# Redesigning a minibinder for a WXG100 family protein

The target was a WXG100 family type VII secretion target from Bacillaceae.

Target sequence: MNEMDRFNQLMRSVMNTEGDCYAVQQLRGEMIQLMDQFTGIIHQTTNHVSEAAHDWKGKSADGFHRIMEEATDAFTSVYEHMNQMISGLQREEARLAELAAQLEEKARESIR

Starting binder: MEEELEDFEEIKSFLISFYSIVDGVVDDDDEEIEEDKEDLLESLSDFLNKLTSLQDAYIKLNS

The predicted pose of the binder on its target:
Amino acid sequence: MNEMDRFNQLMRSVMNTEGDCYAVQQLRGEMIQLMDQFTGIIHQTTNHVSEAAHDWKGKSADGFHRIMEEATDAFTSVYEHMNQMISGLQREEARLAELAAQLEEKARESIR
Amino acid sequence: MEEELEDFEEIKSFLISFYSIVDGVVDDDDEEIEEDKEDLLESLSDFLNKLTSLQDAYIKLNS
């Protein structure tokens, strides 16, 4: 493989890596927007349901409040996993940017 | 009651759409992201189940 063929091969890899980085960046942005929308809808519903159930009494009301607590705990788990995925995407974005920079440097060295 | 029931249906619709978006995420080269995706999908499914139980309990208390 001559020097120009290796340069072209490495620069194609740079372009592909930069494309992947951009795609990850776009996905992270979508996840953040969805997390904000999700949190807002949950808070609205929680407030409405709590106000409507404020004066409920008895064993059926105790059961309802217990189920409400379980749903709130499940929401907390979703929120934590959304943040974990967003953080993971940020790390992947940084890794891809670093790889692209390393491949570009290697390509420039191949034609010296 | 009808406002709260509309809220429950809005959350369910959002969760189904959200689940589909997350499920469509593919990164064959990053096992940590694939594990995070699976954890999120599992927690979304669990939340949908708990939300359905909450909706049913809410309806019973108003009947």

All structures and outcomes here came from computed predictions rather than measurements.

## Step 1: F14N

Binder F14, in the first helix, lay against target L34, Q37, F38 and I41. In the prediction, F14N appeared to impair binding. The variant could not be placed reliably, perhaps because a small polar amide suited this largely hydrophobic patch poorly.

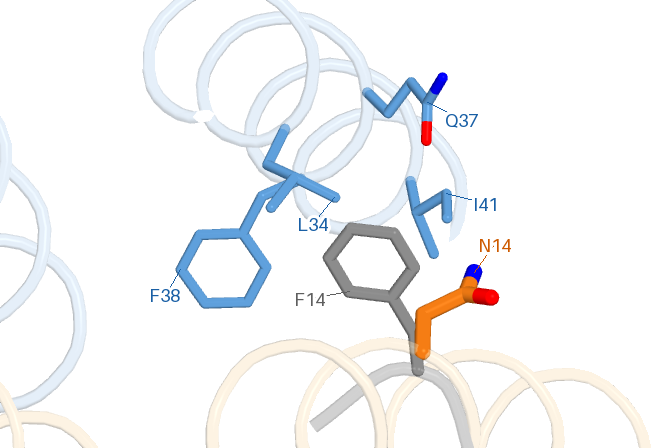
F14N overlaid on the earlier pose near target L34, Q37, F38 and I41, with the old side chain gray, the new one orange and target residues blue. Dashes in these pictures mark polar contacts in a single prediction; the discussion ignores those that don't recur across predictions.

## Step 2: S43T

In the binder's second helix, S43 touched target S77, V78 and H81, hydrogen-bonding to the histidine. Edited by S43T, the binder was expected to bind less strongly. No dependable pose emerged. Threonine retains the hydroxyl, so its extra methyl may have crowded the site or strained the helix.

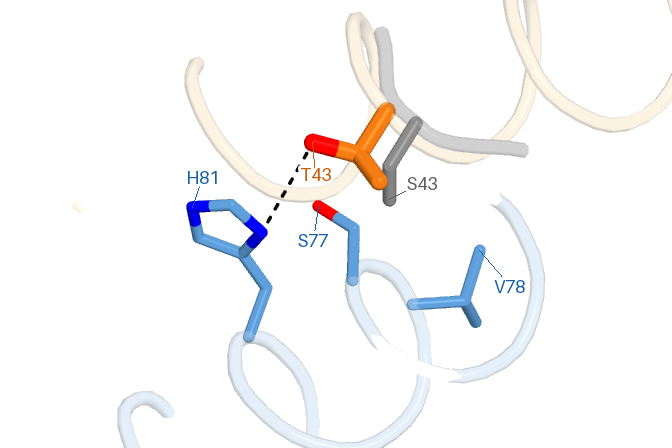
S43T beside target S77, V78 and H81.

## Step 3: L54I

Binder L54, farther along that helix, rested on target F64, I67 and M68. For predicted binding, L54I was detrimental, and the placement became uncertain. These isomers differ in shape: isoleucine branches next to the backbone, which may have fitted this helical position badly.

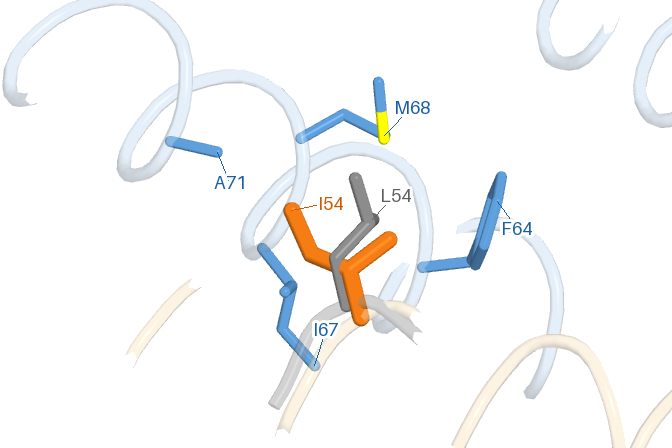
L54I near target F64, I67, M68 and A71.

## Step 4: I11V

Binder I11, in the first helix, met target I41, I42 and T45. The I11V complex was modelled as tighter than the starting one, making this variant the incumbent, the best design so far. Valine kept those partners, while binder E10 reached target I41 and binder F18 reached target F38. A shorter side chain plausibly let the helix settle closer.

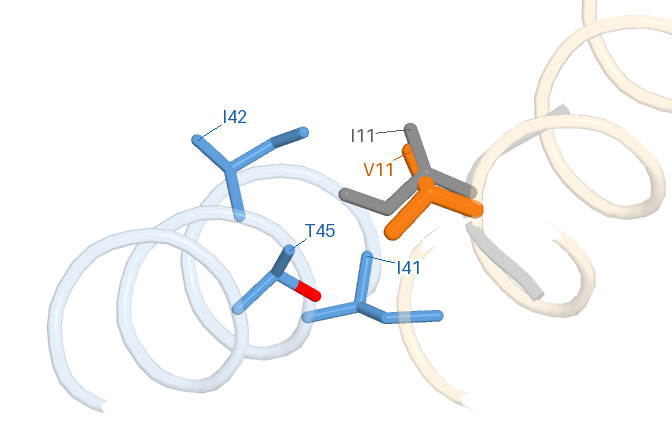
I11V against target I41, I42 and T45.

## Step 5: D36W/L54Y

In the incumbent's second helix, D36 touched target Q84 and M85, and L54 touched target F64, I67 and M68. With D36W/L54Y, modelled binding dropped, and the incumbent stayed. There was no trustworthy pose. Either large ring might have crowded the interface, but their effects could not be separated.

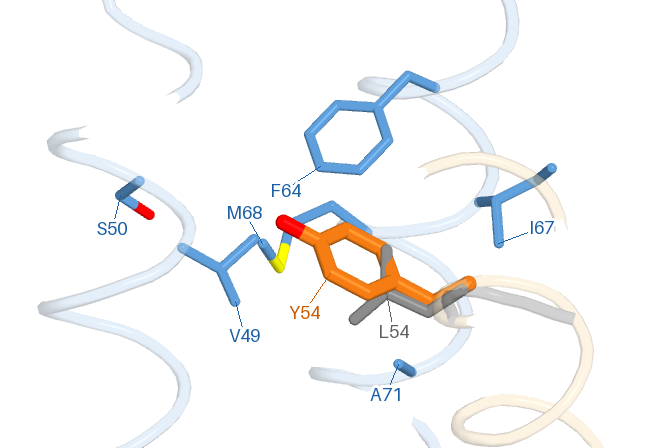
L54Y overlaid on the earlier pose, among target V49, S50, F64, I67, M68 and A71.

## Step 6: L54R

L54R replaced the binder leucine facing target F64, I67 and M68. As I read the prediction, this was a large loss for binding. The complex was left without a convincing arrangement, probably because a long, charged side chain was costly to bury among nonpolar residues.

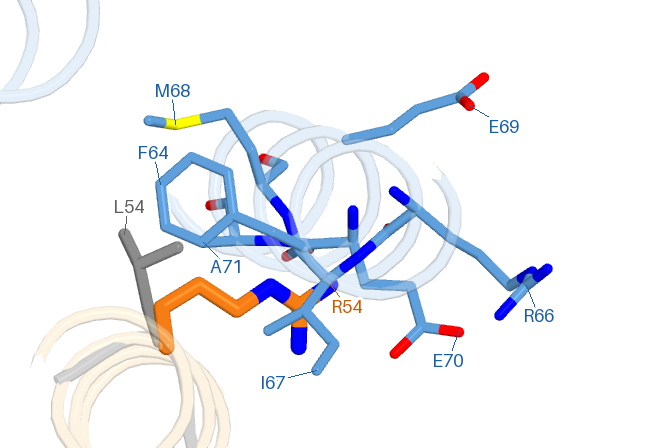
L54R overlaid on the earlier pose, with target F64, I67, M68, A71 and their neighbors.

## Step 7: Y58F

Binder Y58, late in the second helix, nestled against target V49, A52, W56 and F64. Y58F appeared to improve predicted binding and was carried forward. The ring kept its partners, although binder E10 left target I41. Removing the hydroxyl likely avoided the cost of stripping water from a polar group in a greasy pocket.

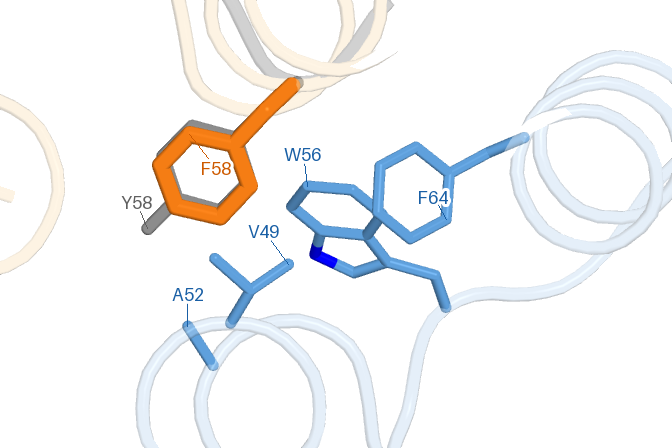
Y58F among target V49, A52, W56 and F64.

## Step 8: I21K

Binder I21, near the end of the first helix, leaned on target L34. With I21K, the binder was expected to bind more strongly, and the swap joined the incumbent. Lysine only grazed L34, while binder E10 returned to target I41. Positive charge may have helped an acidic binder face an acidic target, but no salt bridge appeared, and the contacts left the gain unexplained.

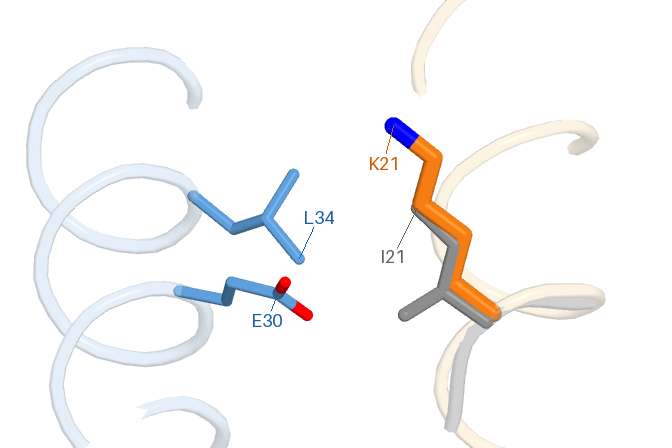
I21K near target E30 and L34.

## Step 9: D30N

Binder D30, in the loop between the helices, pressed against the similarly charged target E92. For computed binding, D30N was beneficial, and it was kept. Asparagine hydrogen-bonded to E92, though binder E10 again lost target I41. The neutral amide probably turned repulsion into attraction with little change in size.

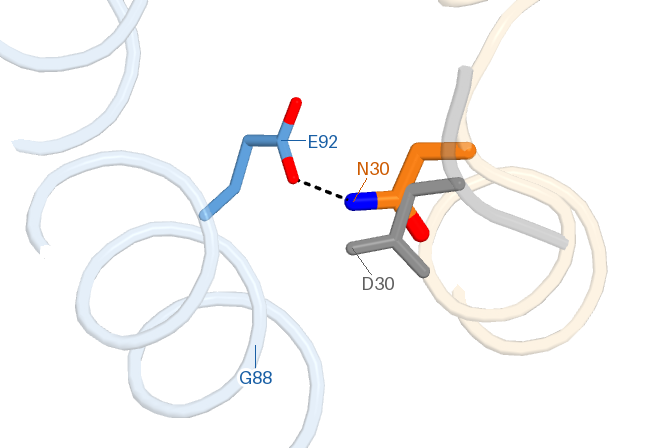
D30N beside target G88 and E92.

## Step 10: F47Y/L54I

Binder F47, midway along the second helix, sat among target F38, I42, A74, F75 and V78, while binder L54 met target F64, I67 and M68. The F47Y/L54I complex was predicted to be looser than the incumbent's, so neither swap was retained.

Both new residues reached target A71, and tyrosine lost V78. Binder E10 regained target I41, but hydrogen bonds from binder E3 to target H48 and binder D7 to target Q44 disappeared. A buried hydroxyl may have hurt, yet L54I had already scored poorly alone, so tyrosine's share remained unknown.

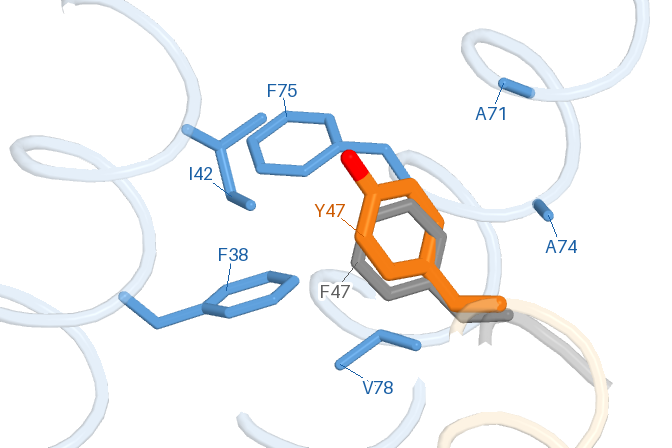
F47Y among target F38, I42, A71, A74, F75 and V78.

## Step 11: S53A

Binder S53, in the second helix, only brushed target I67. With S53A, modelled binding held about steady, and the incumbent stood. Alanine made equally faint contact, suggesting that this position contributed little.

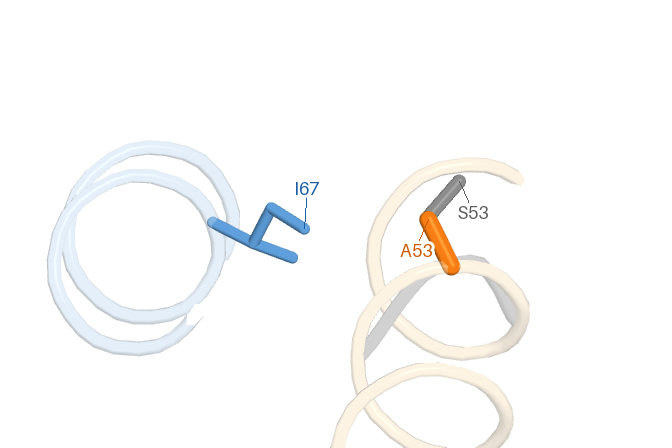
S53A near target I67.

## Step 12: F14L

F14L replaced the binder ring covering target L34, Q37, F38 and I41. I read the prediction as essentially a non-event for binding, and F14 stayed. Leucine kept Q37 and F38 but lost L34 and I41. Set beside F14N, this suggested that hydrophobic character mattered more here than aromaticity.

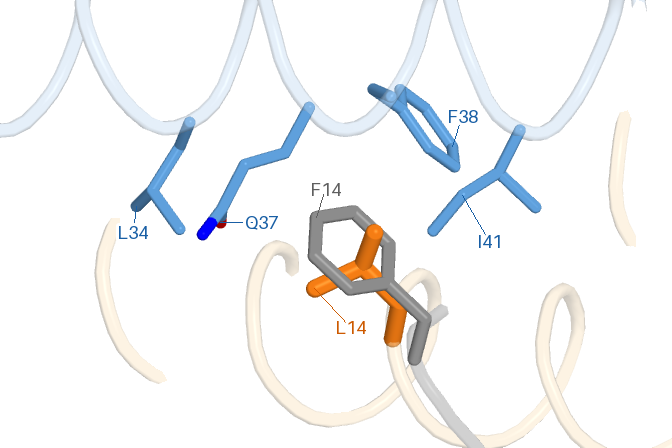
F14L against target L34, Q37, F38 and I41.

## Step 13: E3K/L61F

These swaps lay at opposite ends of the binder chain. E3 touched and hydrogen-bonded to target H48, while L61 contacted target W56, S60 and F64. E3K/L61F appeared to strengthen predicted binding, and both entered the incumbent.

Lysine still touched H48, without the hydrogen bond. Phenylalanine kept W56 and S60 and exchanged F64 for A61, while binder E10 regained target I41. Aromatic packing against W56 or reduced negative charge could have helped; neither swap was tested alone.

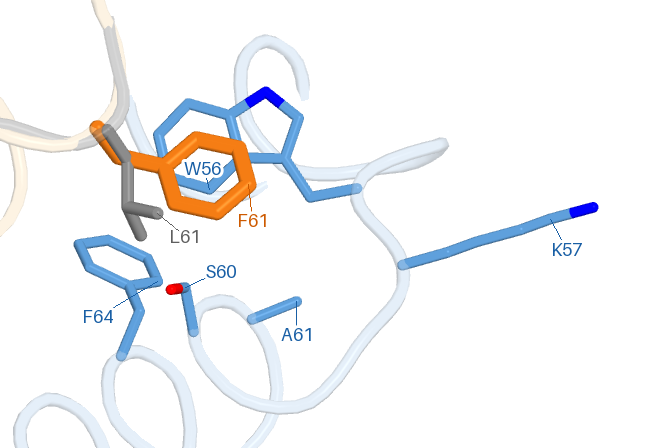
L61F near target W56, K57, S60, A61 and F64.

## Step 14: L54A

Binder L54 now contacted target A71 as well as F64, I67 and M68. Edited by L54A, the binder was expected to bind about as strongly, and leucine was retained. Alanine merely skimmed F64, I67 and M68. Leucine's packing thus seemed dispensable, so the earlier losses here more likely reflected an awkward shape or charge than missing contacts.

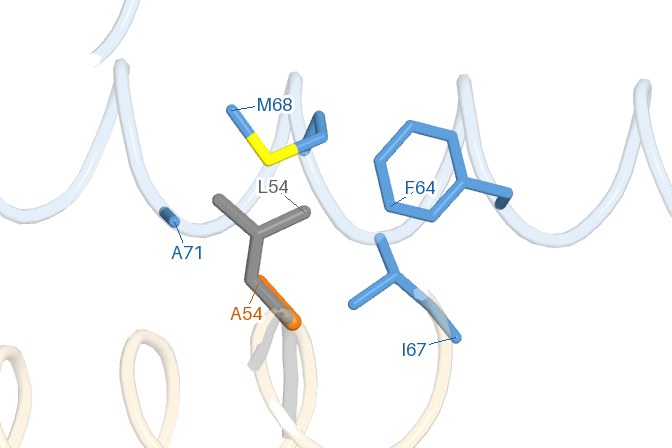
L54A facing target F64, I67, M68 and A71.

## Step 15: D36Q/L54A

Binder D36 rested on target M85, and binder L54 on target F64, I67, M68 and A71. For predicted binding, D36Q/L54A was roughly neutral, leaving the incumbent in place. Glutamine kept M85 and hydrogen-bonded to the backbone of target Q84. Alanine again made only light contact, and binder I33 lost target E92. Either the changes offset each other or none mattered much.

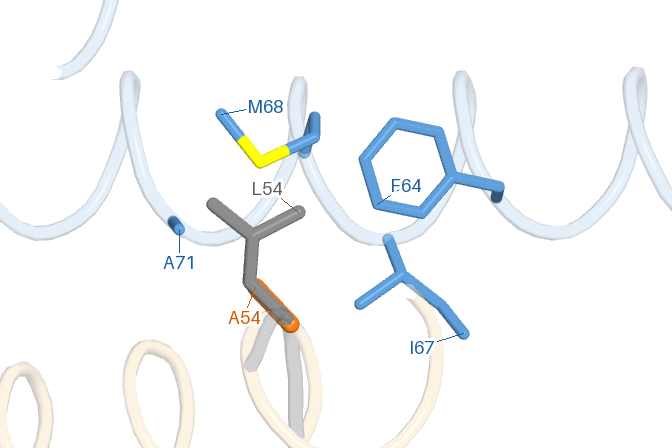
L54A, from the paired swap, near target F64, I67, M68 and A71.

## Step 16: D36Q

Here only binder D36, lying on target M85, was changed. The D36Q complex was computed to be about as tight as the incumbent's, and the swap was not adopted. The hydrogen bond to target Q84's backbone formed again, perhaps only replacing one with water. With each swap neutral alone, the previous step needed no cancellation to explain it.

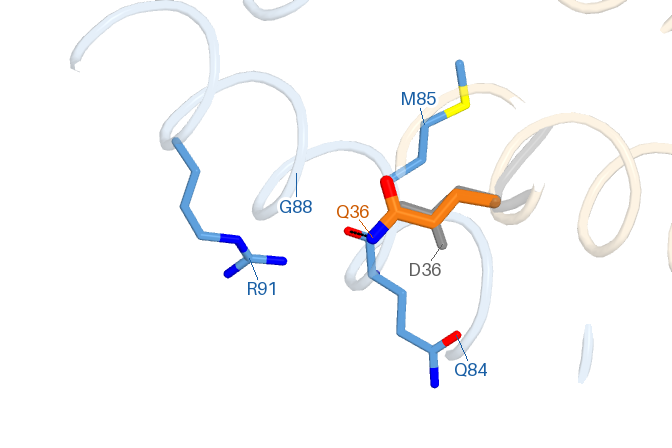
D36Q near target Q84, M85, G88 and R91.

## Step 17: F8W

Binder F8, early in the first helix, lay on target V49. With F8W, modelled binding fell sharply, and the incumbent stayed. Tryptophan still touched V49, and binder K37 reached target M85. However, binder K3 lost target H48, binder E4 lost V49, and binder D7 lost its hydrogen bond to target Q44. The larger ring may have pried this end of the helix away.

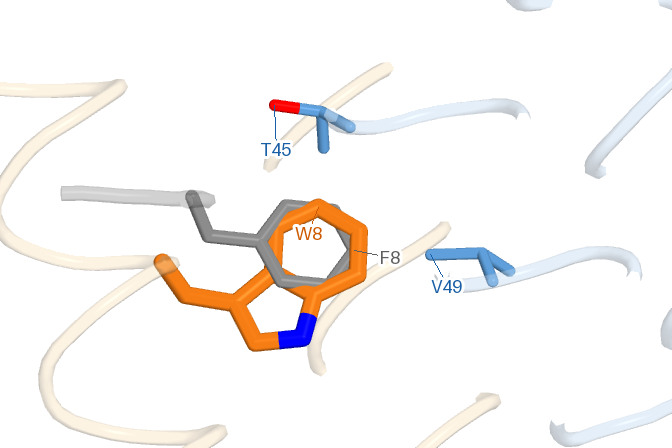
F8W beside target T45 and V49.

## Step 18: D7N/D27N

Binder D7, in the first helix, hydrogen-bonded to target Q44 and H48 and touched T45 and H48. Binder D27, in the loop, sat near the negative charge of target E92. To my eye, the prediction made D7N/D27N a loss for binding, and both aspartates were kept.

Binder N7 retained T45 and the H48 hydrogen bond but lost Q44, while binder N27 scarcely reached target V24 and E92. Binder K3, E4 and E10 lost target H48, V49 and I41 respectively, though binder K37 gained target M85. Loosening around position 7 may have outweighed any relief of repulsion, but neither swap was isolated.

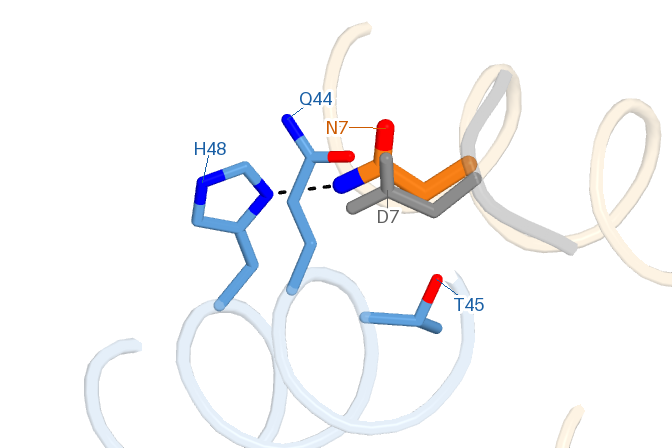
D7N near target Q44, T45 and H48.

## Step 19: I33L

Binder I33, early in the second helix, contacted target L89 and E92. I33L appeared to have little effect on predicted binding and was not carried forward. Leucine kept L89 and traded E92 for G88, while binder V22 reached target M85. The site seemed to accept either hydrophobic shape.

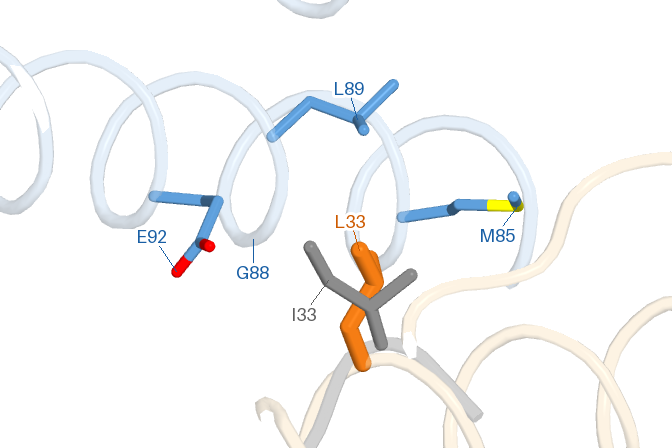
I33L among target M85, G88, L89 and E92.

## The resulting design

The best design came from step 13 and combined E3K/I11V/I21K/D30N/Y58F/L61F. It had a confidently modelled interface and far better predicted binding than the start.

Final binder: MEKELEDFEEVKSFLISFYSKVDGVVDDDNEEIEEDKEDLLESLSDFLNKLTSLQDAFIKFNS

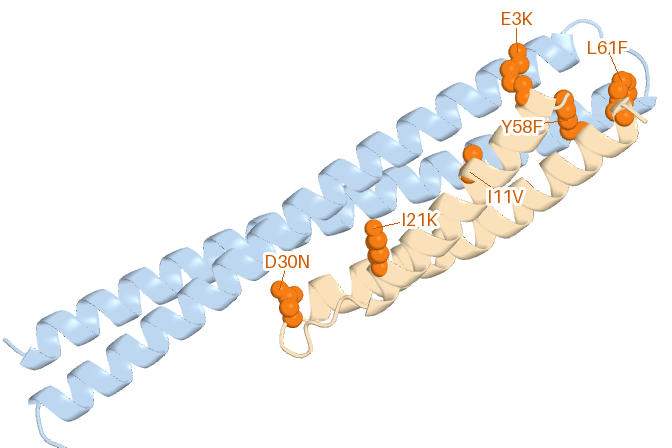
The final complex, with the target pale blue, the binder pale orange and side chains that differ from the start as orange spheres.

## What this target wants

The predictions favored two helices laying nonpolar side chains along the target's helical face. Binder positions 11, 14, 18 and 47 covered the region around target F38 and I42, with valine preferred to isoleucine at 11 and phenylalanine or leucine accepted at 14. Near target W56 and F64, phenylalanine beat tyrosine at binder position 58, while position 54 accepted leucine or alanine. Phenylalanine at 61 was favored together with lysine at 3.

Among polar binder residues, the models favored serine at 43 beside target H81, asparagine at 30 beside target E92, and lysine at 21. They tentatively supported keeping aspartate at 7 for target Q44 and H48. Binder positions 33, 36 and 53 tolerated the modest swaps tried.

The predictions argued most strongly against tryptophan at binder position 8 and arginine at 54, and also against asparagine at 14, threonine at 43 and isoleucine at 54. Overall, they favored side chains that matched the local shape and polarity over simply adding bulk or contacts.